The target was a Fis family transcriptional regulator from Burkholderia sp. 8Y.

Target sequence: MLLPLPIETASKMSLAIHIALAACRREGSGTAYQFNELLRVLYMTLFLQENGFGALPLELYARAEKNLNGCLSRGKQGDHWFIDAETAAVLEQVLRLHDEQLRRITNRDLTAARERLEGFIKSARVSPLPDEVRLAVLEVQANSRPS

Starting minibinder: SEEEEMERIMEEAAKLDLEQLLEVLSMLKDSKLLTEEILEKLVELMKKKVIEKGVTEDDKEFAKEVLEEVIEEMGEEMAEMAQEMAEFIINYNN

Co-folded model of the target and the binder:
């Protein structure tokens, strides 16, 4: 049986991402690097879940992705790496699962998820989520707005 | 909440070694999240790790680098705590 991550490694990774969330949810504190780390952890959590670690609904990941992409667009234009309270609450759910994953996975599990993330980043795909889930999330938000 | 954030930080930080605690301190400083309360608790953890495991010469050099940044960039109260911690680490006899 492969060994789990050293507890110090898992704890440092967990702290780094929770610090990134804390910084980005406060105006003036978040950086592009920290924002990118939140996006990376969103997808890492998804990939680890698909590998058997956790069971959050795909809709939750799609909502987080949509909201973070909106924040990313604003960040790139105005150098404001800020997330709103709704997005932060969704990310807190994701980060709770991610913390559980870090305590249970092996280095092999982590490496496999990282390789999958790198493959996605180098690809032409805009999302690792199924198009049906992504489109359903976009349609719900569009229908919720008065017009 | 801020209280929940601090509790999470301290729970996870208690599992770190000295080098990692210094890295976390630097992250909190750079992210503008370092407060007097958080620094006080991190210093307590660092003291415990130094007493438990001693320090290497590399640890002393890294501690000096990180804690000097706190001294230069933060307010007087945090600078005093960082100065005291740096002196403790640098002068520690293994």
């Amino acid at each position: 049986m492969l060994l789990p991550l050293p507890i110090e490694t898992a704890s440092k990774m967990s702290l780094a991402i929770h610090i990134a969330l804390a910084a980005c949810r406060r105006e003036g504190s978040g950086t592009a690097y920290q924002f990118n780390e939140l996006l990376r952890v969103l997808y890492m959590t998804l990939f680890l879940q698909e590998n058997g670690f956790g069971a959050l609904p795909l809709e939750l990941y799609a909502r987080a992705e949509k909201n973070l992409n909106g924040c990313l667009s604003r960040g790139k234009q105005g150098d404001h790496w800020f997330i709103d309270a709704e997005t932060a609450a969704v990310l807190e759910q994701v980060l709770r699962l991610h913390d559980e994953q870090l305590r249970r996975i092996t280095n092999r599990d982590l490496t496999a998820a990282r390789e999958r993330l790198e493959g996605f980043i180098k690809s032409a795909r805009v999302s690792p989520l199924p198009d049906e889930v992504r489109l359903a999330v976009l349609e719900v938000q569009a229908n919720s707005r008065p017009s | 909440s801020e209280e929940e954030e601090m509790e999470r930080i301290m729970e996870e930080a208690a599992k770190l070694d000295l080098e990692q605690l210094l890295e976390v301190l630097s992250m909190l400083k750079d992210s503008k999240l370092l407060t007097e309360e958080i620094l006080e608790k991190l210093v307590e953890l660092m003291k415990k790790k130094v007493i438990e495991k001693g320090v290497t010469e590399d640890d002393k050099e890294f501690a000096k680098e990180v804690l000097e940044e706190v001294i230069e960039e933060m307010g007087e109260e945090m600078a005093e705590m960082a100065q005291e911690m740096a002196e403790f680490i640098i002068n520690y006899n293994n």

Nothing was measured in the laboratory: every structure and every effect described here was a computed prediction.

The first round changed the binder's Glu2 to Ser, Glu5 to Ile and Leu28 to Ala. In predicted binding, the variant badly underperformed the starting design, which remained the reference. The glutamates, in helix 1, had only grazed the target around Ala22, Arg25 and Arg26, while Leu28, in helix 2, had rested against target Ile19. No reliable complex emerged. Shortening the leucine may have removed hydrophobic support, though the lost negative charges could also have mattered.

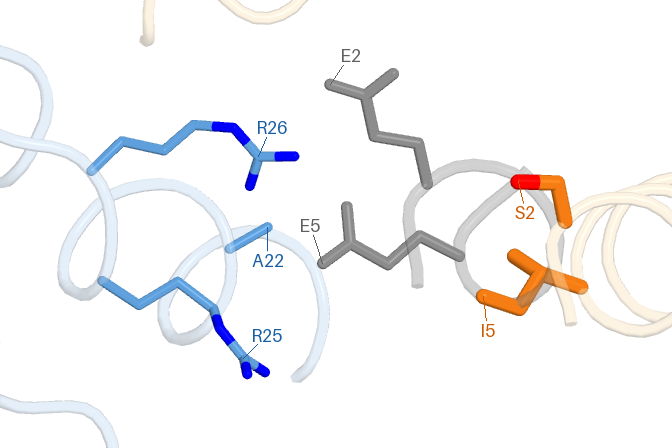
Binder Glu5 to Ile and Glu2 to Ser, overlaid on the reference near target Ala22, Arg25 and Arg26, with old side chains gray, new ones orange and target residues blue. In every panel, a dashed line is a polar contact in that particular model; some don't hold up in repeat predictions, and the text doesn't count them.

Round 2 combined Glu5 to Leu, Glu12 to Arg and Leu16 to Phe, and brought a large loss of predicted affinity. Binder Glu12 had hydrogen-bonded to target Ser11 and lain against Leu15, and Leu16, in the following loop, had covered target Ser11, Lys12 and Leu15. Charge reversal or aromatic bulk could have disturbed this patch, but the variant's placement was too uncertain to tell.

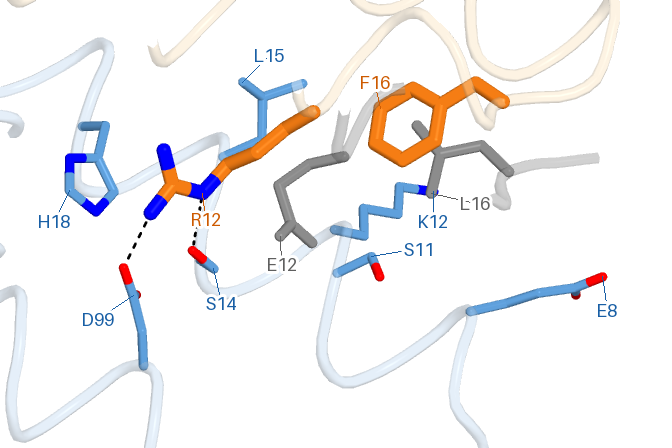
Binder Glu12 to Arg and Leu16 to Phe, with target Ser11, Lys12 and Leu15 among the residues shown.

Round 3 changed only Ser31 to Met, and the binder's modelled hold on the target was much weaker. The serine, in helix 2, had formed a hydrogen bond with target Gln34. Methionine is longer and has no hydroxyl, and the variant found no dependable binding position, suggesting that this site preferred a compact polar group.

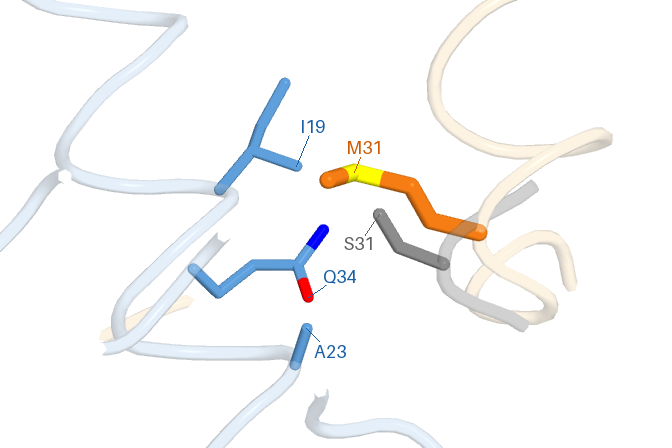
Binder Ser31 to Met beside target Ile19, Ala23 and Gln34.

The round 4 sequence, containing Glu2 to Trp, Glu5 to Arg, Ala13 to Phe and Leu33 to Ile, was predicted to bind far more loosely. Binder Ala13 had just reached target Leu15, and the loop residue Leu33 had fitted against target Ala22, Ala23 and Arg26. Added bulk, a positive charge near the target's arginines and altered branching at position 33 were all possible causes, with no credible complex to distinguish them.

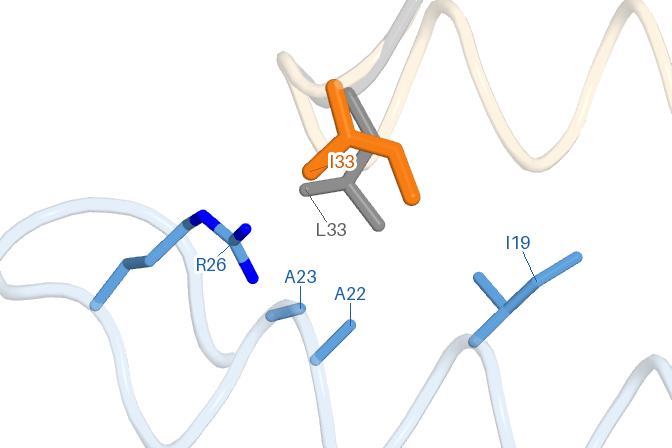
Binder Leu33 to Ile, overlaid on the reference near target Ala22, Ala23 and Arg26.

In round 5, Lys15 to Ser hurt predicted binding. The lysine, in helix 1, had leaned on target Ile7 and Ser11. Serine kept no lasting contact, and neighboring binder Leu16 also lost touch with target Ser11. The lysine's long hydrocarbon stem had probably provided packing that serine was too short to supply.

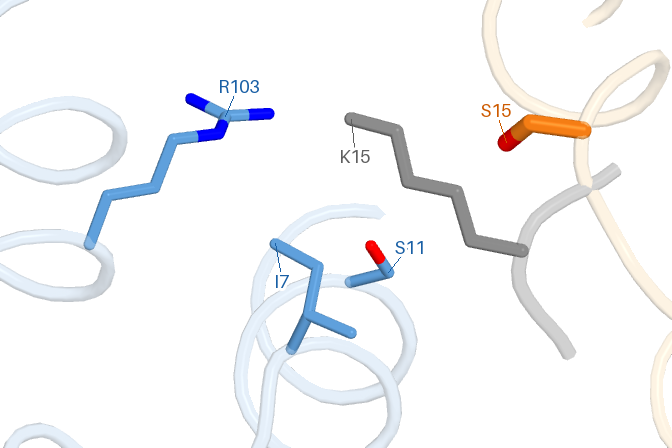
Binder Lys15 to Ser near target Ile7, Ser11 and Arg103.

Round 6 introduced Glu12 to Leu, Gln20 to Gly and Ile90 to Leu. In modelled binding, the variant far outperformed the reference and replaced it. Binder Leu12 gave up the glutamate's hydrogen bond to target Ser11 but nestled against Ser14, Leu15 and His18. Gly20 lost the glutamine's packing and backbone hydrogen bond at target Glu8, and only brushed Lys12. Binder Val24 now met target Leu15, while binder Lys15 and Leu16 slipped off target Ile7 and Ser11, respectively. Position 90 stayed outside the interface. Replacing a charge with a nonpolar group beside target Leu15 was a plausible source of the gain, although that mutation was never tested alone.

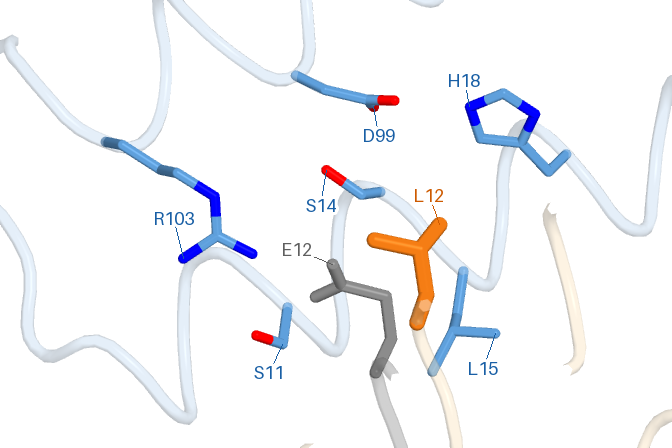
Binder Glu12 to Leu amid target Ser11, Ser14, Leu15 and His18.

Round 7 tested Arg8 to Thr, which left predicted affinity near parity and was not kept. Threonine preserved the arginine's packing on target His18 but lost its salt bridge to Asp99. Meanwhile, binder Glu5 gained contact with target Ala22 and a salt bridge to Arg26, and binder Lys15 returned to target Ile7. These adjustments may have offset the missing charge pair.

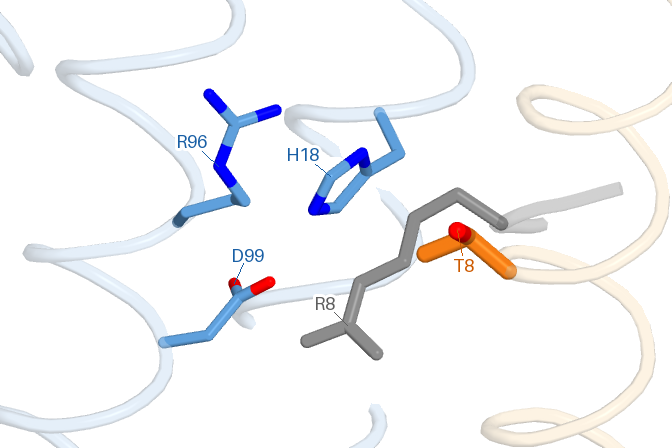
Binder Arg8 to Thr near target His18, Arg96 and Asp99.

With Glu2 to Asn, Val24 to Tyr and Leu28 to Lys in round 8, the binder's predicted hold was far weaker. Binder Glu2 had been peripheral, whereas Val24 and Leu28 had made nonpolar contacts with target Leu15 and Ile19, respectively. The variant could not be placed reliably. A large ring and a charged amine may have suited that hydrophobic surface poorly.

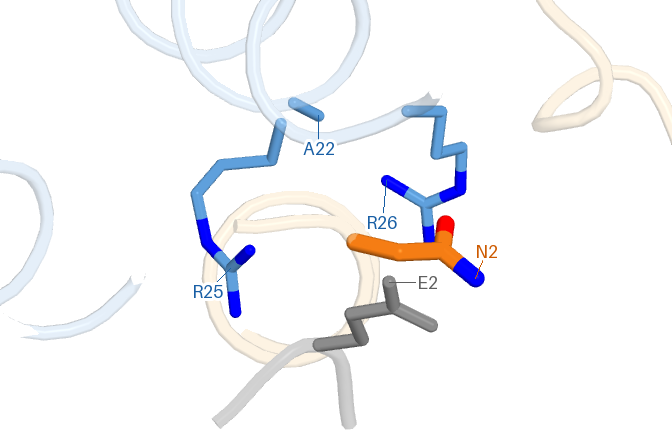
Binder Glu2 to Asn, overlaid on the reference near target Ala22, Arg25 and Arg26.

The sequence containing Glu5 to Trp, Met27 to Tyr and Leu28 to Tyr, in round 9, was expected to bind much more loosely. In the reference, binder Glu5 formed a salt bridge with target Arg25, and Met27 and Leu28 both pressed on target Ile19. Again no convincing complex formed. The aromatic rings may have been too bulky, and the salt bridge was no longer possible.

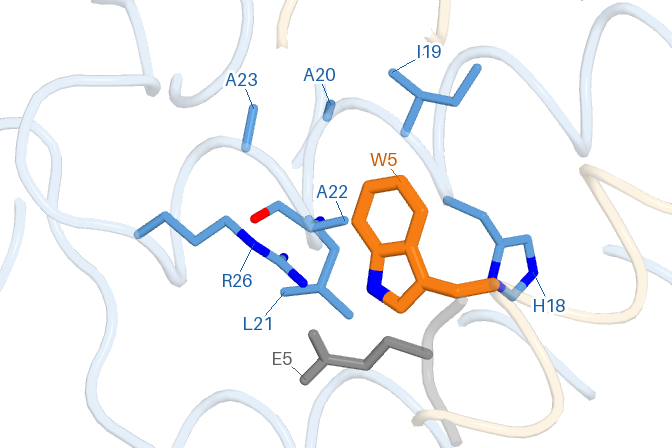
Binder Glu5 to Trp, overlaid on the reference near target His18, Leu21, Ala22 and Arg26.

In round 10, Glu2 to Gln was roughly neutral for predicted binding, and the reference stood. The glutamate had only skimmed target Arg25 and Arg26, whereas glutamine lay against Arg26 and hydrogen-bonded to it. A hydrogen bond at the end of a helix, where water is likely to compete, may add little.

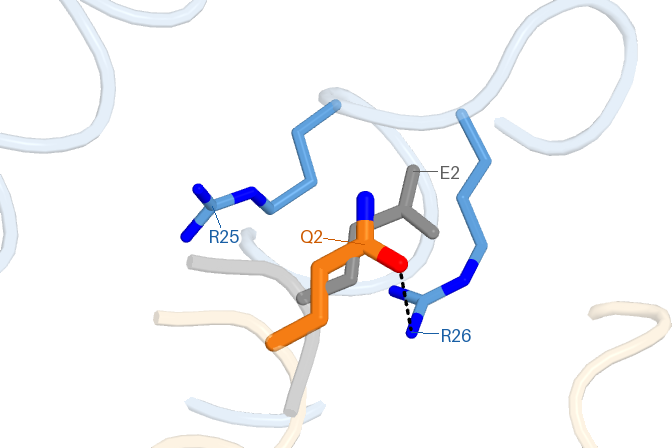
Binder Glu2 to Gln beside target Arg25 and Arg26.

Round 11 made the mutations Glu2 to Asp, Ala13 to Val, Glu23 to Asp and Leu33 to Tyr. The variant's computed binding fell far short of the reference, and the binder settled in a different orientation. Its Tyr33 left the leucine's site for a surface including target Ile7, Ser11, Asp99, Leu102 and Arg103. Binder Asp23 paired with target Arg26 where the glutamate had paired with Lys12, Val13 met target Ile19, and Asp2 lay near target Lys12. The tyrosine's extensive contacts thus belonged to a less favorable arrangement overall.

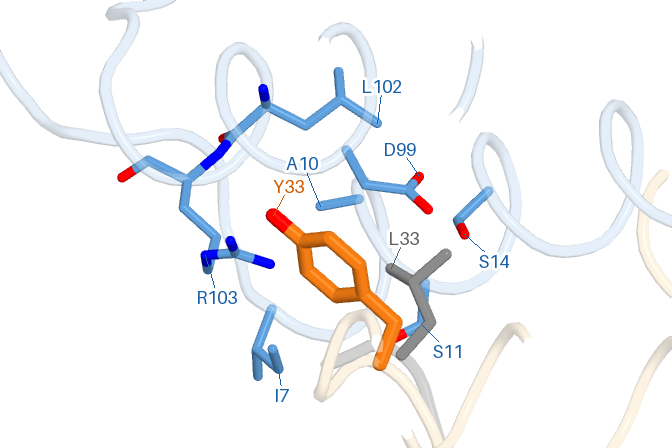
Binder Leu33 to Tyr near target Ile7, Ser11, Asp99, Leu102 and Arg103, with the reference binder overlaid on the variant.

Round 12 changed Asp17 to Ser, gave a gain in predicted affinity and supplied the new reference. The aspartate, in the loop between helices 1 and 2, had sat close to the similarly charged target Glu8. Serine hydrogen-bonded to Glu8 through both its side chain and its backbone, apparently turning repulsion into attraction. Binder Leu16 also settled against target Glu8, and binder Glu19 gained a salt bridge to target Lys12, though it came near Glu8 in doing so.

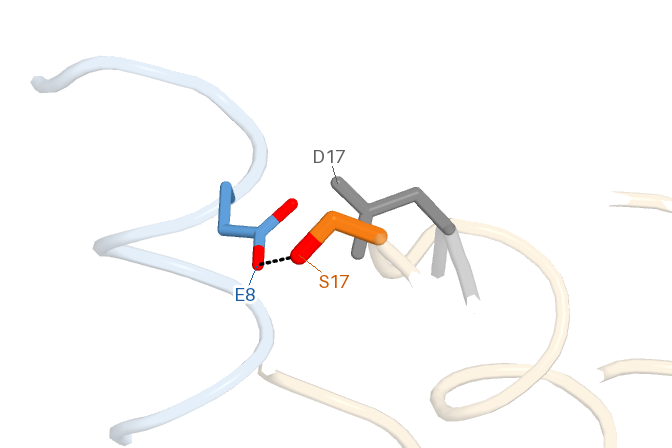
Binder Asp17 to Ser beside target Glu8.

Round 13 combined Leu16 to Phe, Glu19 to Ile, Leu28 to Lys and Leu33 to Gln, and the modelled hold on the target was much weaker. The binder's Leu16 had touched target Glu8 and Leu15, Leu28 had touched Ile19, and Leu33 had covered Ala22, Ala23 and Arg26. Binder Glu19's salt bridge to target Lys12 was also removed. With so much altered and no trustworthy complex, no single mutation could be blamed.

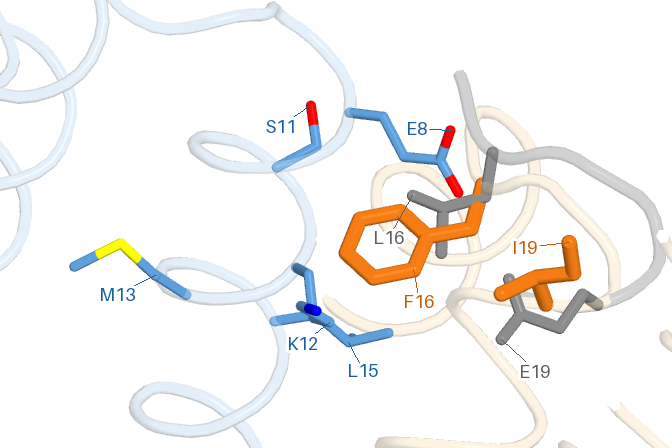
Binder Leu16 to Phe and Glu19 to Ile near target Glu8, Lys12 and Leu15.

In round 14, the sequence containing Ile9 to Arg, Leu12 to Arg, Val24 to Ser and Lys32 to Arg was predicted to bind far more loosely. Binder Arg12 kept the leucine's packing partners and added hydrogen bonds to target Ser14 and His18 and a salt bridge to Asp99. However, binder Arg8 lost target His18 and Asp99, and Glu5 lost target Arg25. Arg9 retained target Leu15 but not the isoleucine's contacts with His18 and Ile19. Ser24 stayed marginal, and Arg32 still bonded to the backbone of target Gly28. The new polar contacts probably could not repay the cost of crowding charges onto a hydrophobic patch.

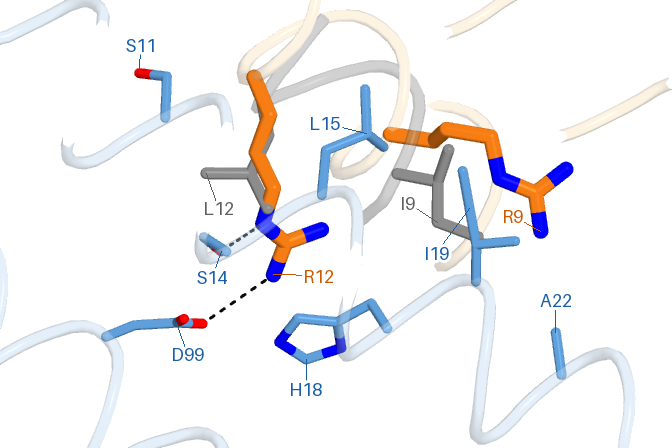
Binder Leu12 to Arg and Ile9 to Arg near target Ser14, Leu15, His18, Ile19 and Asp99.

Round 15 introduced Ala13 to Glu, Leu16 to Gln and Met27 to Arg, which together hurt predicted binding severely. The binder shifted position. Its Glu13 lay against target Leu15, Gln16 moved from target Glu8 and Leu15 to Lys12, and Arg27 made no lasting contact where methionine had covered target Ala16 and Ile19. Each mutation made a nonpolar position polar, which likely spoiled the match to this face of the target's helix.

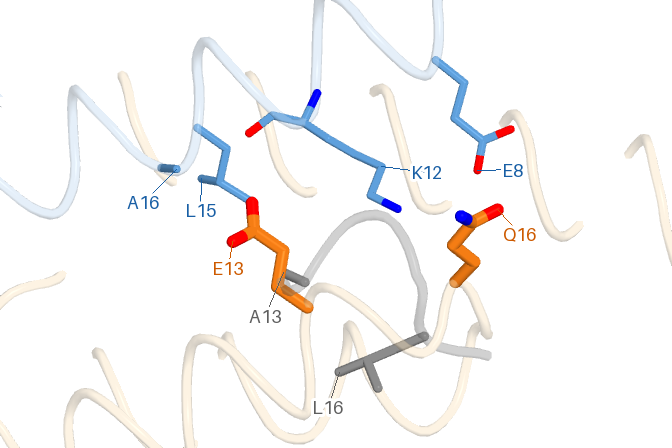
Binder Leu16 to Gln and Ala13 to Glu near target Glu8, Lys12, Leu15 and Ala16, with the reference binder overlaid on the variant.

Round 16 changed only Leu33 to Trp, and the variant greatly underperformed the reference in predicted binding. Tryptophan kept target Ala23 but lost Ala22 and Arg26. Farther away, binder Leu16 left target Leu15, and Ser17 lost its backbone hydrogen bond to target Glu8. The indole ring was probably too large for the leucine's site and displaced the binder.

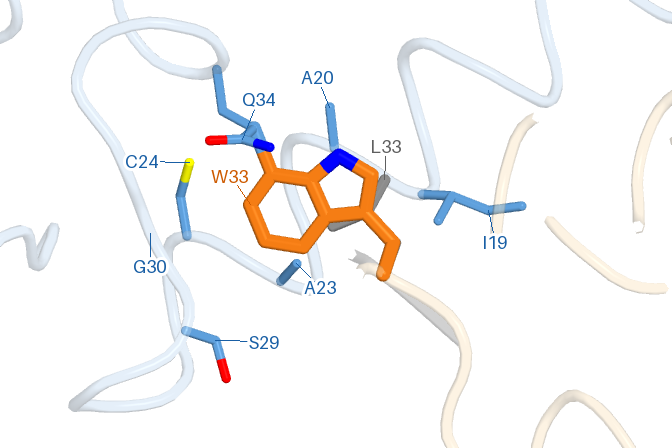
Binder Leu33 to Trp near target Ile19, Ala23 and Gln34, with the reference binder overlaid on the variant.

Round 17 combined Glu2 to Asp, Ser31 to Asn, Leu39 to Val and Phe62 to Lys, giving a gain in predicted affinity and a new reference. Binder Asn31 preserved the hydrogen bond to target Gln34 and added packing on Ala23, consistent with a preference for a small polar residue. Asp2 formed a salt bridge with target Arg25 as binder Glu5 released that arginine and hydrogen-bonded to target His18. The backbone of binder Ser1 bonded to target Glu92, although binder Glu4 approached that like charge and Lys32 lost its bond to target Gly28. Positions 39 and 62 had no steady contact with the target before or after. Which mutation produced the gain remained unresolved.

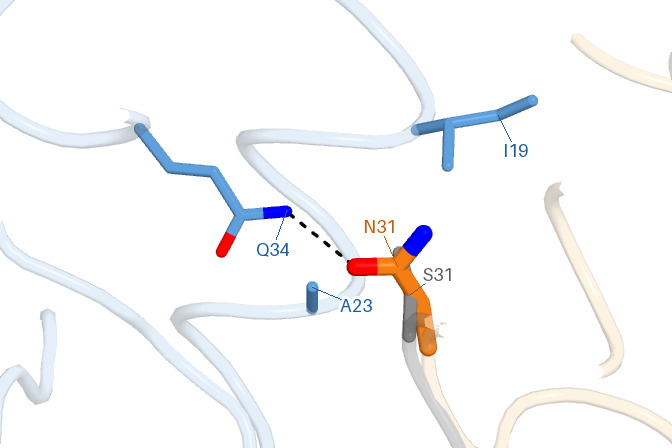
Binder Ser31 to Asn beside target Ile19, Ala23 and Gln34.

This design, carrying the mutations of rounds 6, 12 and 17, was the best overall, with a confidently modelled interface and far better predicted binding than the start.

Final minibinder: SDEEEMERIMELAAKLSLEGLLEVLSMLKDNKLLTEEIVEKLVELMKKKVIEKGVTEDDKEKAKEVLEEVIEEMGEEMAEMAQEMAEFILNYNN

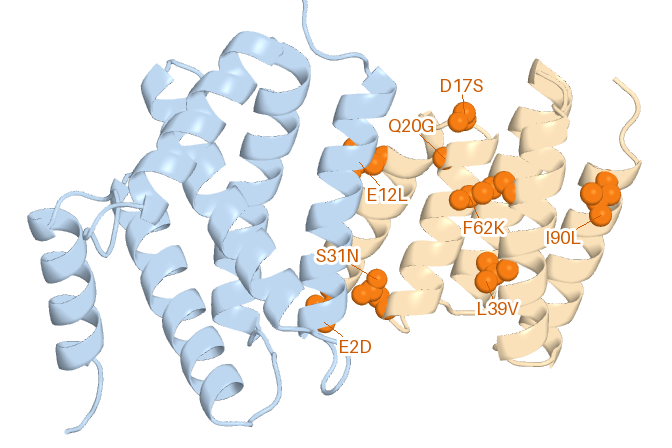
The final complex, with the target pale blue, the binder pale orange and side chains differing from the start as orange spheres.

The predictions favored a binder that covered the target's helical stretch from Leu15 to Ala23 with medium-sized, nonaromatic hydrophobic side chains. Binder Ile9, Leu12 and Leu16 gathered around target Leu15, Met27 and Leu28 covered Ile19, and Leu33 lay over Ala22 and Ala23. Every variant that put an aromatic or polar residue at these positions fared much worse, though only Leu33 to Trp was tested alone.

Around that core, the predictions favored a neutral hydrogen-bond donor at binder position 17 facing target Glu8, a compact polar residue at 31 facing Gln34, and the long lysine over serine at 15. Binder acids at 2, 19 and 23 complemented target Arg25 and Lys12, while positions 2 and 8 each tolerated an uncharged replacement. The features to avoid were an acid at position 17, methionine at 31, tryptophan at 33 and, probably, extra polar contacts gained at the expense of hydrophobic fit.